The target was a ubiquitin-like domain-containing protein from unclassified Buttiauxella.

Target sequence, possibly a single domain: MQINFVDENDSEFSLDVESADTILNVKSRIADNTGVSIDRIRLVYNGKVLDEGLTLGVYNIADGATINIV

Starting nanobody, numbered sequentially along the chain: QVQLVESGGGLAKPGGSLRLSCVATGTLFNIFFMGWYRQAPGKDRELVAEIDLFGKTYYADSVKGRFTISRDDAKNAVYLQMSDLKSEDTAVYYCNISTLIERGGRYGAADYWGQGTRVTVSS

All structures and effects on binding were computed, not measured, with each outcome reflecting how a predicted interface was judged.

## Candidate 1: F54E and R106I

The F54E and R106I mutations seemed to hurt predicted binding. In the starting binder, Phe54 in CDR2 lay against target Val49, Leu50 and Asp51, while Arg106 in CDR3 touched target Val6 and formed salt bridges with Asp10 and Glu12. The mutant could not be placed reliably, and either the lost ring or the altered charges may have been responsible.

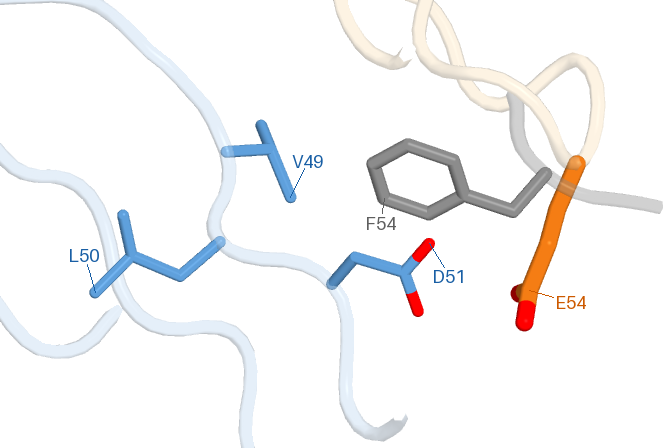
F54E beside target Val49, Leu50 and Asp51, with the old side chain gray, the new one orange and the target's residues blue. Throughout, dashed lines are the polar contacts of just the one model drawn; the text follows the consensus of the predictions, so the two can differ.

## Candidate 2: G108V

When G108V was put into the binder, predicted affinity held about level. Gly108 in CDR3 had only grazed target Glu8 and Val70. Valine packed against Glu8, but the backbone of binder Ala109 lost its hydrogen bond to that residue, perhaps cancelling the gain. The starting sequence remained the working design.

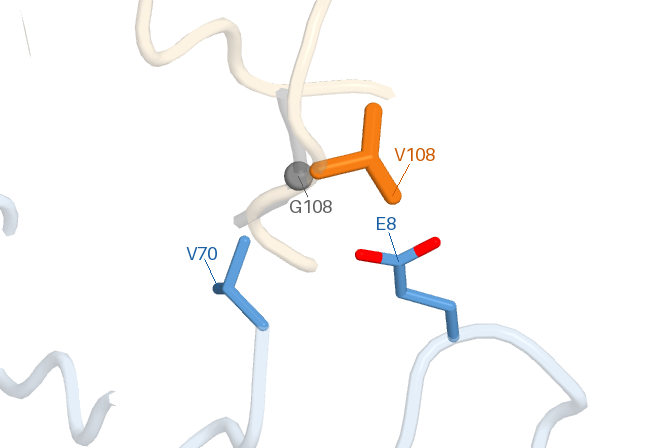
G108V beside target Glu8 and Val70.

## Candidate 3: F54D and R106Y

Next came F54D with R106Y, which lowered predicted affinity relative to the working design. No dependable binding geometry emerged. Aspartate would have brought negative charge near target Asp51, and tyrosine could not replace the arginine's salt bridges to target Asp10 and Glu12, so either mutation could have contributed.

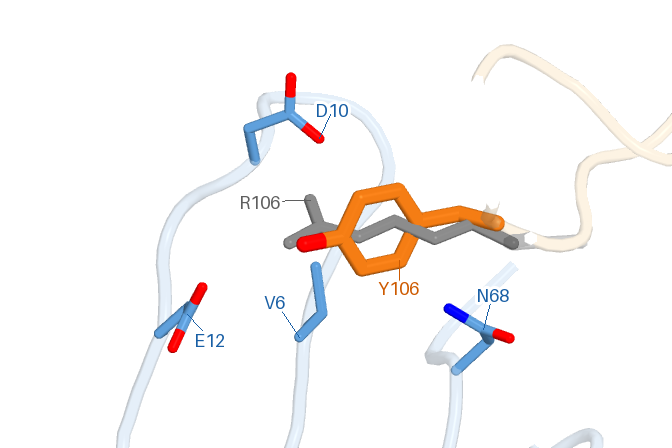
R106Y among target Val6, Asp10, Glu12 and Asn68.

## Candidate 4: E50D

When E50D was introduced, the modelled complex was tighter. Binder Glu50 in CDR2 had formed salt bridges with target Arg40 and Arg42, and aspartate kept the same partners. The shorter side chain may have held its charge in a better position, though the contacts alone did not explain the gain. E50D was carried forward.

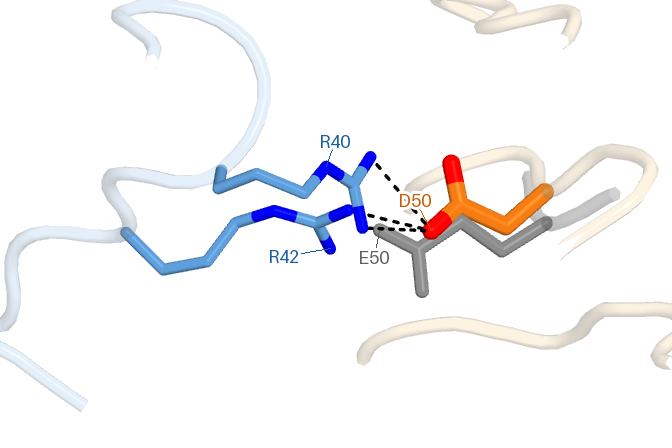
E50D beside target Arg40 and Arg42.

## Candidate 5: F54N

F54N was tried alone, and predicted affinity worsened. The small, polar amide replaced a ring that had covered target Val49, Leu50 and Asp51, and the binder's placement became uncertain. With these neighboring residues, asparagine apparently could not make up for the lost packing.

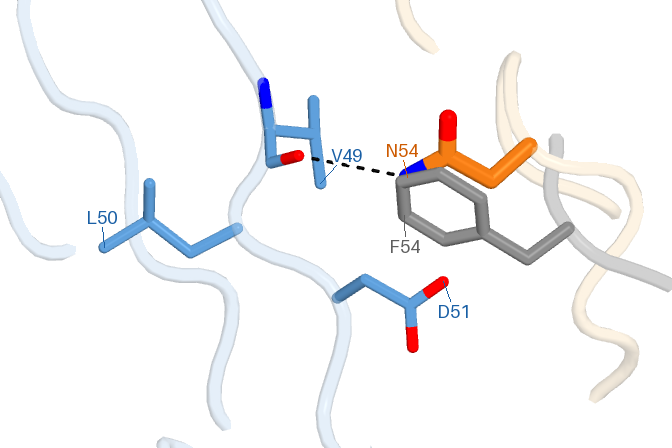
F54N beside target Val49, Leu50 and Asp51.

## Candidate 6: F54N and Y58F

Pairing F54N with Y58F appeared to weaken computed binding. Binder Tyr58 in CDR2 had rested against target Asp39, and phenylalanine kept its ring but dropped its hydroxyl. The complex again lacked a reliable arrangement, so this trimming did not rescue F54N.

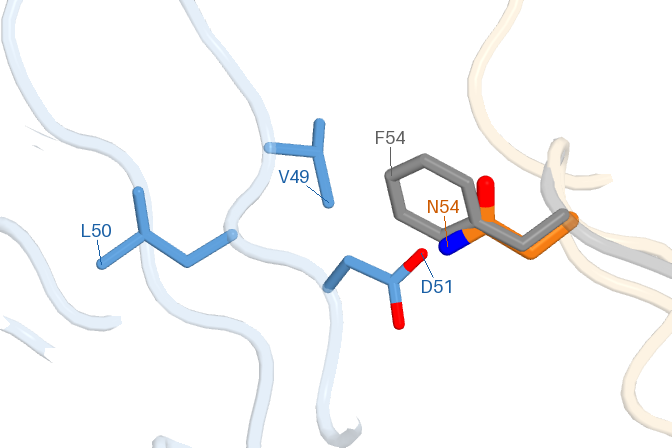
F54N with target Val49, Leu50 and Asp51.

## Candidate 7: F32K

With F32K, predicted affinity was lower than in the working design. Binder Phe32 in CDR1 had contacted target Arg42, Val49 and Val70, whereas the lysine variant found no convincing position. In this background, losing nonpolar coverage of the valines or adding positive charge near the arginine may have been costly.

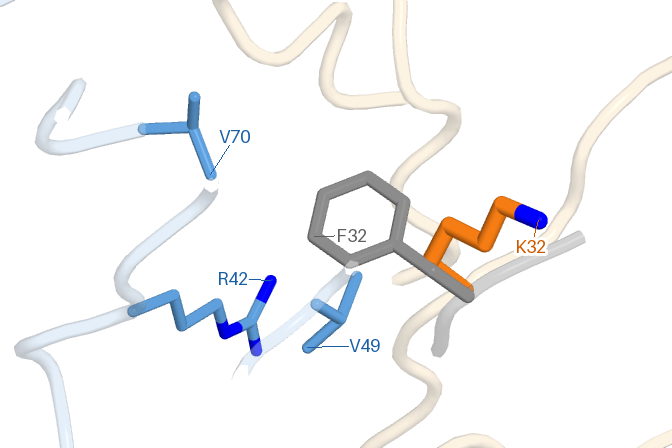
F32K among target Arg42, Val49 and Val70.

## Candidate 8: L100S

The next mutation was L100S, and expected affinity dropped far below that of the working design. Binder Leu100 in CDR3 had sat against Val44 on a target strand. The variant's pose was uncertain, but serine was probably too short and polar to maintain that hydrophobic contact.

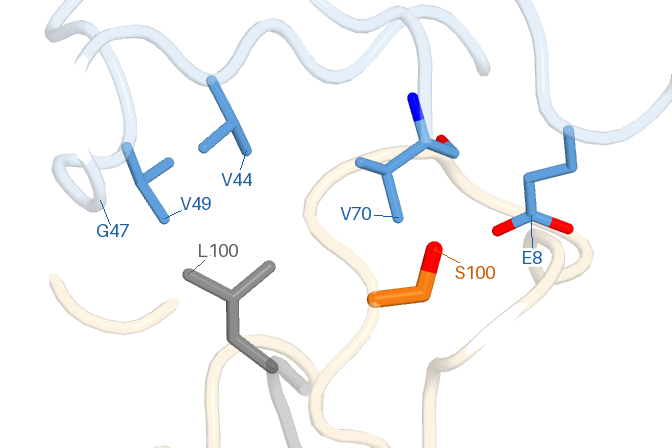
L100S laid onto the earlier design's pose, near target Val44, Gly47, Val49 and Val70.

## Candidate 9: F33W and G108W

When F33W and G108W were introduced, the predicted complex was tighter. Binder Trp33 in CDR1 lay against target Arg42 as phenylalanine had, and binder Trp108 packed against target Glu8. Elsewhere, binder Tyr107 gained a backbone hydrogen bond to target Asn68, while binder Phe32 lost touch with target Val70.

Tryptophan offers a broad face for arginine and fills space that glycine leaves empty, so either mutation could have helped. Both joined E50D in the working design.

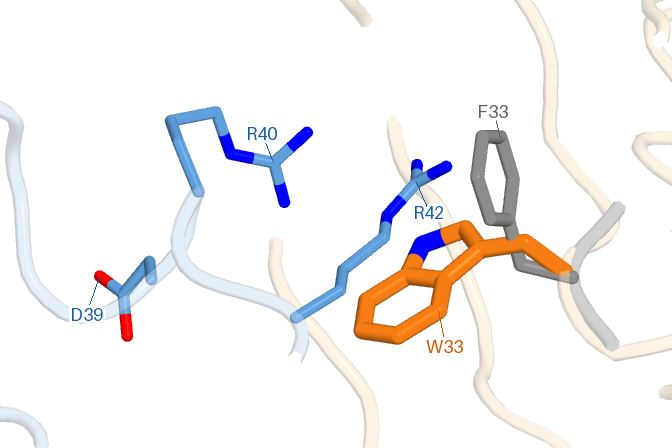
F33W beside target Asp39, Arg40 and Arg42.

## Candidate 10: Y107R

Y107R followed, and predicted affinity worsened sharply. Binder Tyr107 in CDR3 had nestled against target Val44, Gly47 and Asn68, hydrogen bonding to the backbone of Gly47 and, through its own backbone, to Asn68. Arginine gave no trustworthy pose, suggesting that a flexible, charged chain was a poor substitute for the ring and hydroxyl.

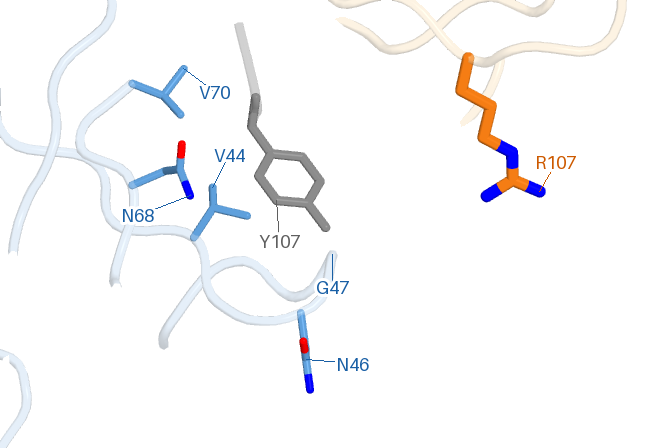
Y107R laid onto the earlier design's pose, near target Val44, Asn46, Gly47 and Asn68.

## Candidate 11: S98F and Y107W

The S98F and Y107W mutations seemed to hurt modelled binding badly, and they left the binder's position unresolved. Binder Ser98 in CDR3 had only brushed target Arg42, and phenylalanine may have crowded that spot. Tryptophan kept position 107 aromatic, but it was bulkier and lacked tyrosine's hydroxyl. The effects could not be separated.

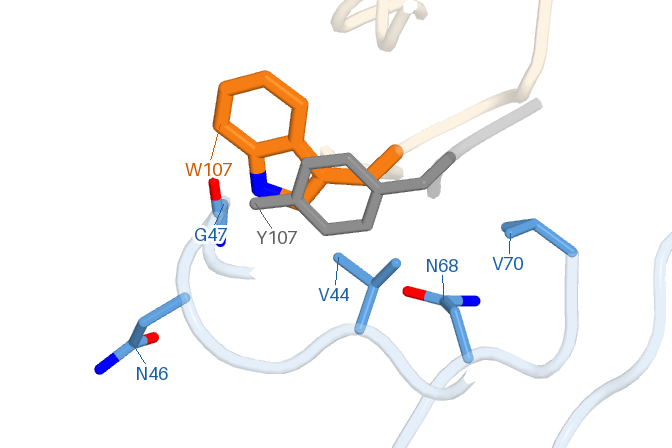
Y107W among target Val44, Asn46, Gly47 and Asn68.

## Candidate 12: L100G and Y107H

When L100G and Y107H were put into the binder, predicted affinity fell steeply. Glycine removed the leucine side chain, which by then touched target Val44 and Val70, and histidine offered a smaller, more polar ring toward target Gly47. No reliable complex emerged, plausibly because CDR3 had lost too much nonpolar surface.

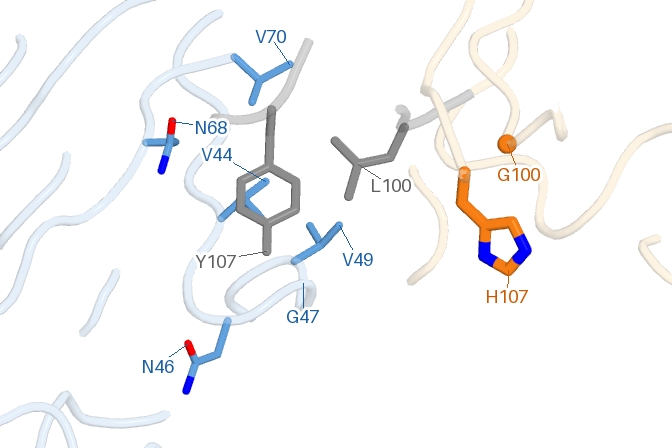
Y107H and L100G laid onto the earlier design's pose, near target Val44, Gly47, Asn68 and Val70.

## Candidate 13: F32K and Y58V

Next came F32K with Y58V, which raised predicted affinity far above that of the working design. Binder Lys32 kept contact with target Val49 but not Arg42, and binder Val58 still met target Asp39. Binder Trp33 now also reached target Val49 and Val70, and binder Tyr37 hydrogen bonded to target Arg40. Salt bridges from binder Asp50 to target Arg40 and from binder Arg106 to target Glu12 disappeared.

F32K had been unfavorable in candidate 7. Here Trp33 may have taken over the nonpolar coverage once supplied by Phe32, although Y58V could also have driven the gain. Both mutations were kept.

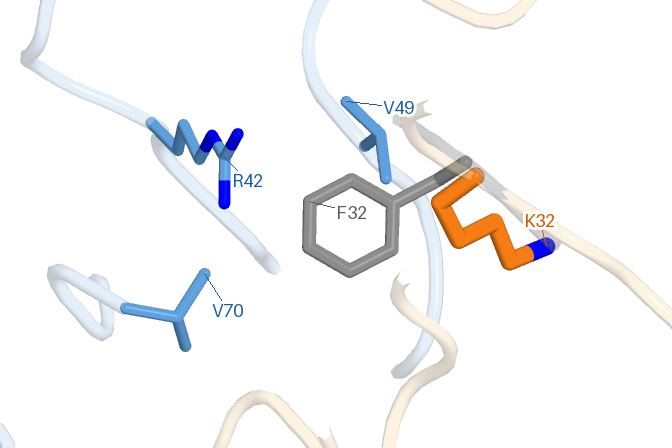
F32K beside target Arg42, Val49 and Val70.

## Candidate 14: F54H and R106M

When F54H and R106M were introduced, the computed complex was far weaker and had no settled geometry. Binder Arg106 had touched target Val6, paired with Asp10, and hydrogen bonded to Asn68 and the backbone of Asp7. Methionine was unlikely to replace those polar interactions, and histidine may also have disturbed the packing around target Val49.

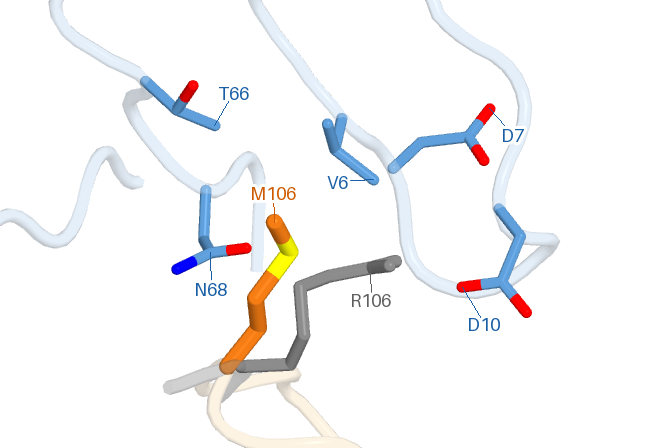
R106M among target Val6, Asp7, Asp10 and Asn68.

## Candidate 15: V58R and W108S

V58R and W108S were tried together, and predicted affinity worsened greatly. Binder Arg58 still touched target Asp39 but brought positive charge close to target Arg40, while binder Ser108 met target Glu8 with a much smaller side chain. Binder Tyr37 and Leu47 lost contact with Arg40, and binder Asp50 lost its salt bridge to target Arg42. Repulsion plausibly unsettled this region, though removing the tryptophan may also have mattered.

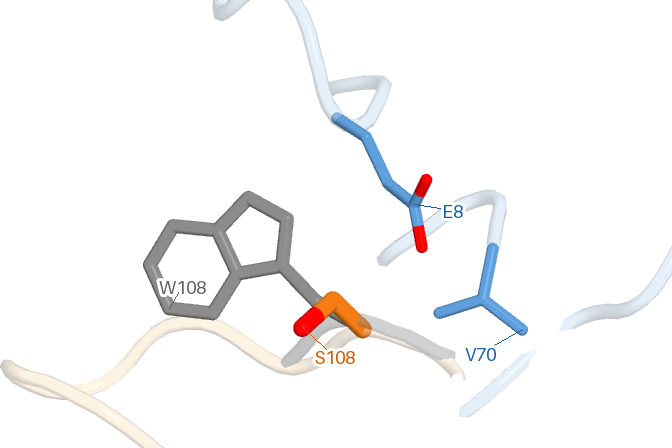
W108S beside target Glu8 and Val70.

## Candidate 16: W33Y and G105S

The W33Y and G105S mutations appeared to damage predicted binding severely. Binder Tyr33 retained contact with target Arg42 and Val49 but no longer reached Val70. Binder position 105 in CDR3 only skimmed target Asn68 before and after. The smaller ring was a plausible cause, but replacing glycine could also have strained the loop.

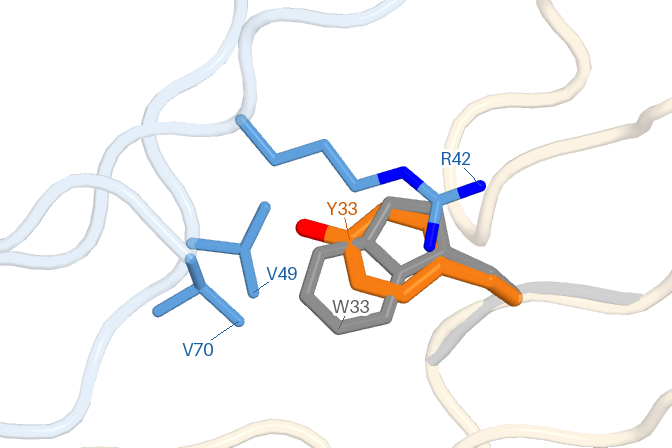
W33Y beside target Arg42, Val49 and Val70.

## Candidate 17: W33F and F54E

When W33F and F54E were put into the binder, expected affinity fell a long way, and the pose became unreliable. Phenylalanine shrank the ring that had spanned target Arg42, Val49 and Val70, while glutamate risked repulsion from target Asp51. Either could have accounted for the loss.

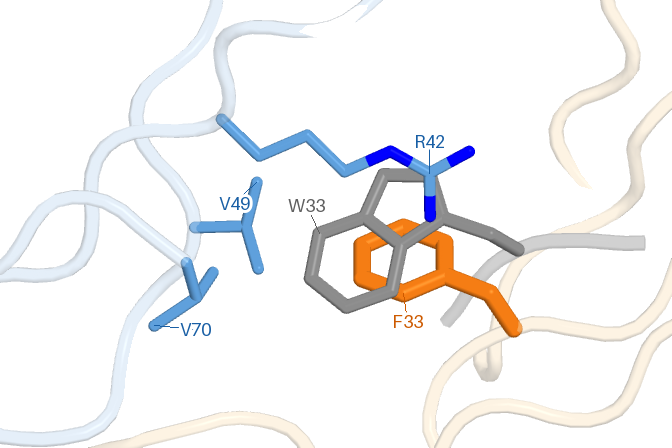
W33F beside target Arg42, Val49 and Val70.

## Candidate 18: L53I and F54N

With L53I and F54N, predicted affinity was raised relative to the working design. Binder Ile53 in CDR2 kept leucine's contact with target Val49. Binder Asn54 gave up the ring's packing against target Val49 and Leu50, but hydrogen bonded to the Val49 backbone and still touched Asp51. Binder Leu100 gained target Gly47 and lost Val70, while binder Tyr37 and Leu47 lost contact with target Arg40.

Because F54N had been unfavorable earlier, its fit here probably depended on Ile53, the mutations adopted in between, or both. The pair was kept.

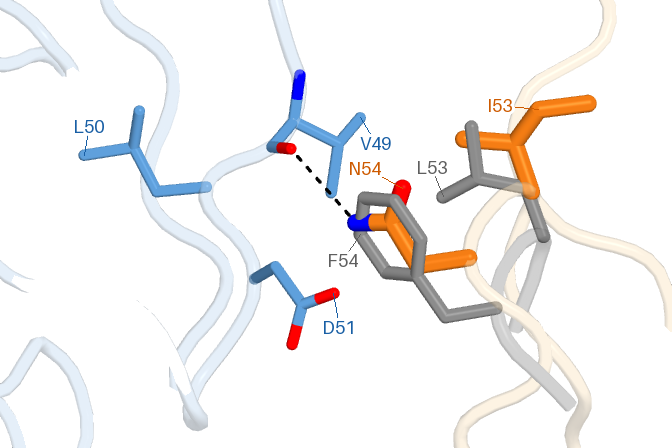
F54N and L53I beside target Val49, Leu50 and Asp51.

## The resulting design and the target's preferences

Candidate 18 was the best overall, with a confidently modelled interface and far better predicted binding than the start. It carried F32K, F33W, E50D, L53I, F54N, Y58V and G108W.

Final sequence: QVQLVESGGGLAKPGGSLRLSCVATGTLFNIKWMGWYRQAPGKDRELVADIDINGKTVYADSVKGRFTISRDDAKNAVYLQMSDLKSEDTAVYYCNISTLIERGGRYWAADYWGQGTRVTVSS

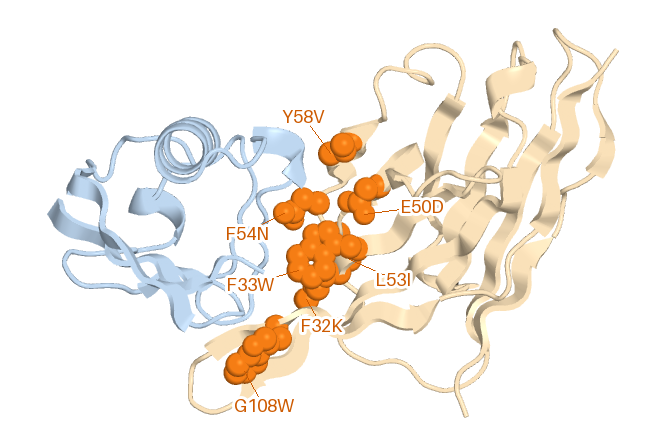
The whole final complex, with the target pale blue, the binder pale orange and side chains that differ from the start as orange spheres.

The predictions favored nonpolar coverage of target Val44, Val49 and Val70, supplied chiefly by binder Trp33, Leu100 and Tyr107, with an aliphatic residue at 53. Trp33 also lay against target Arg42, and Tyr107 added hydrogen bonds to target Gly47 and Asn68. Every candidate that replaced Trp33, Leu100 or Tyr107 fared far worse, although only the latter two were replaced alone.

Around this center, the favored binder matched the target's charges, with Asp50 facing target Arg42, Lys56 facing target Glu52 and Arg106 facing target Asp10. Binder Trp108 and the Ala109 backbone engaged target Glu8. Lys32 with Val58, and Asn54 with Ile53, were favored as pairs in a binder that already held Trp33 and Trp108.

The predictions argued against small residues at binder position 100 and substitutes for Tyr107. Less conclusively, since these came with other mutations, they also disfavored a smaller ring at 33, an acid at 54, arginine at 58 and an uncharged residue at 106.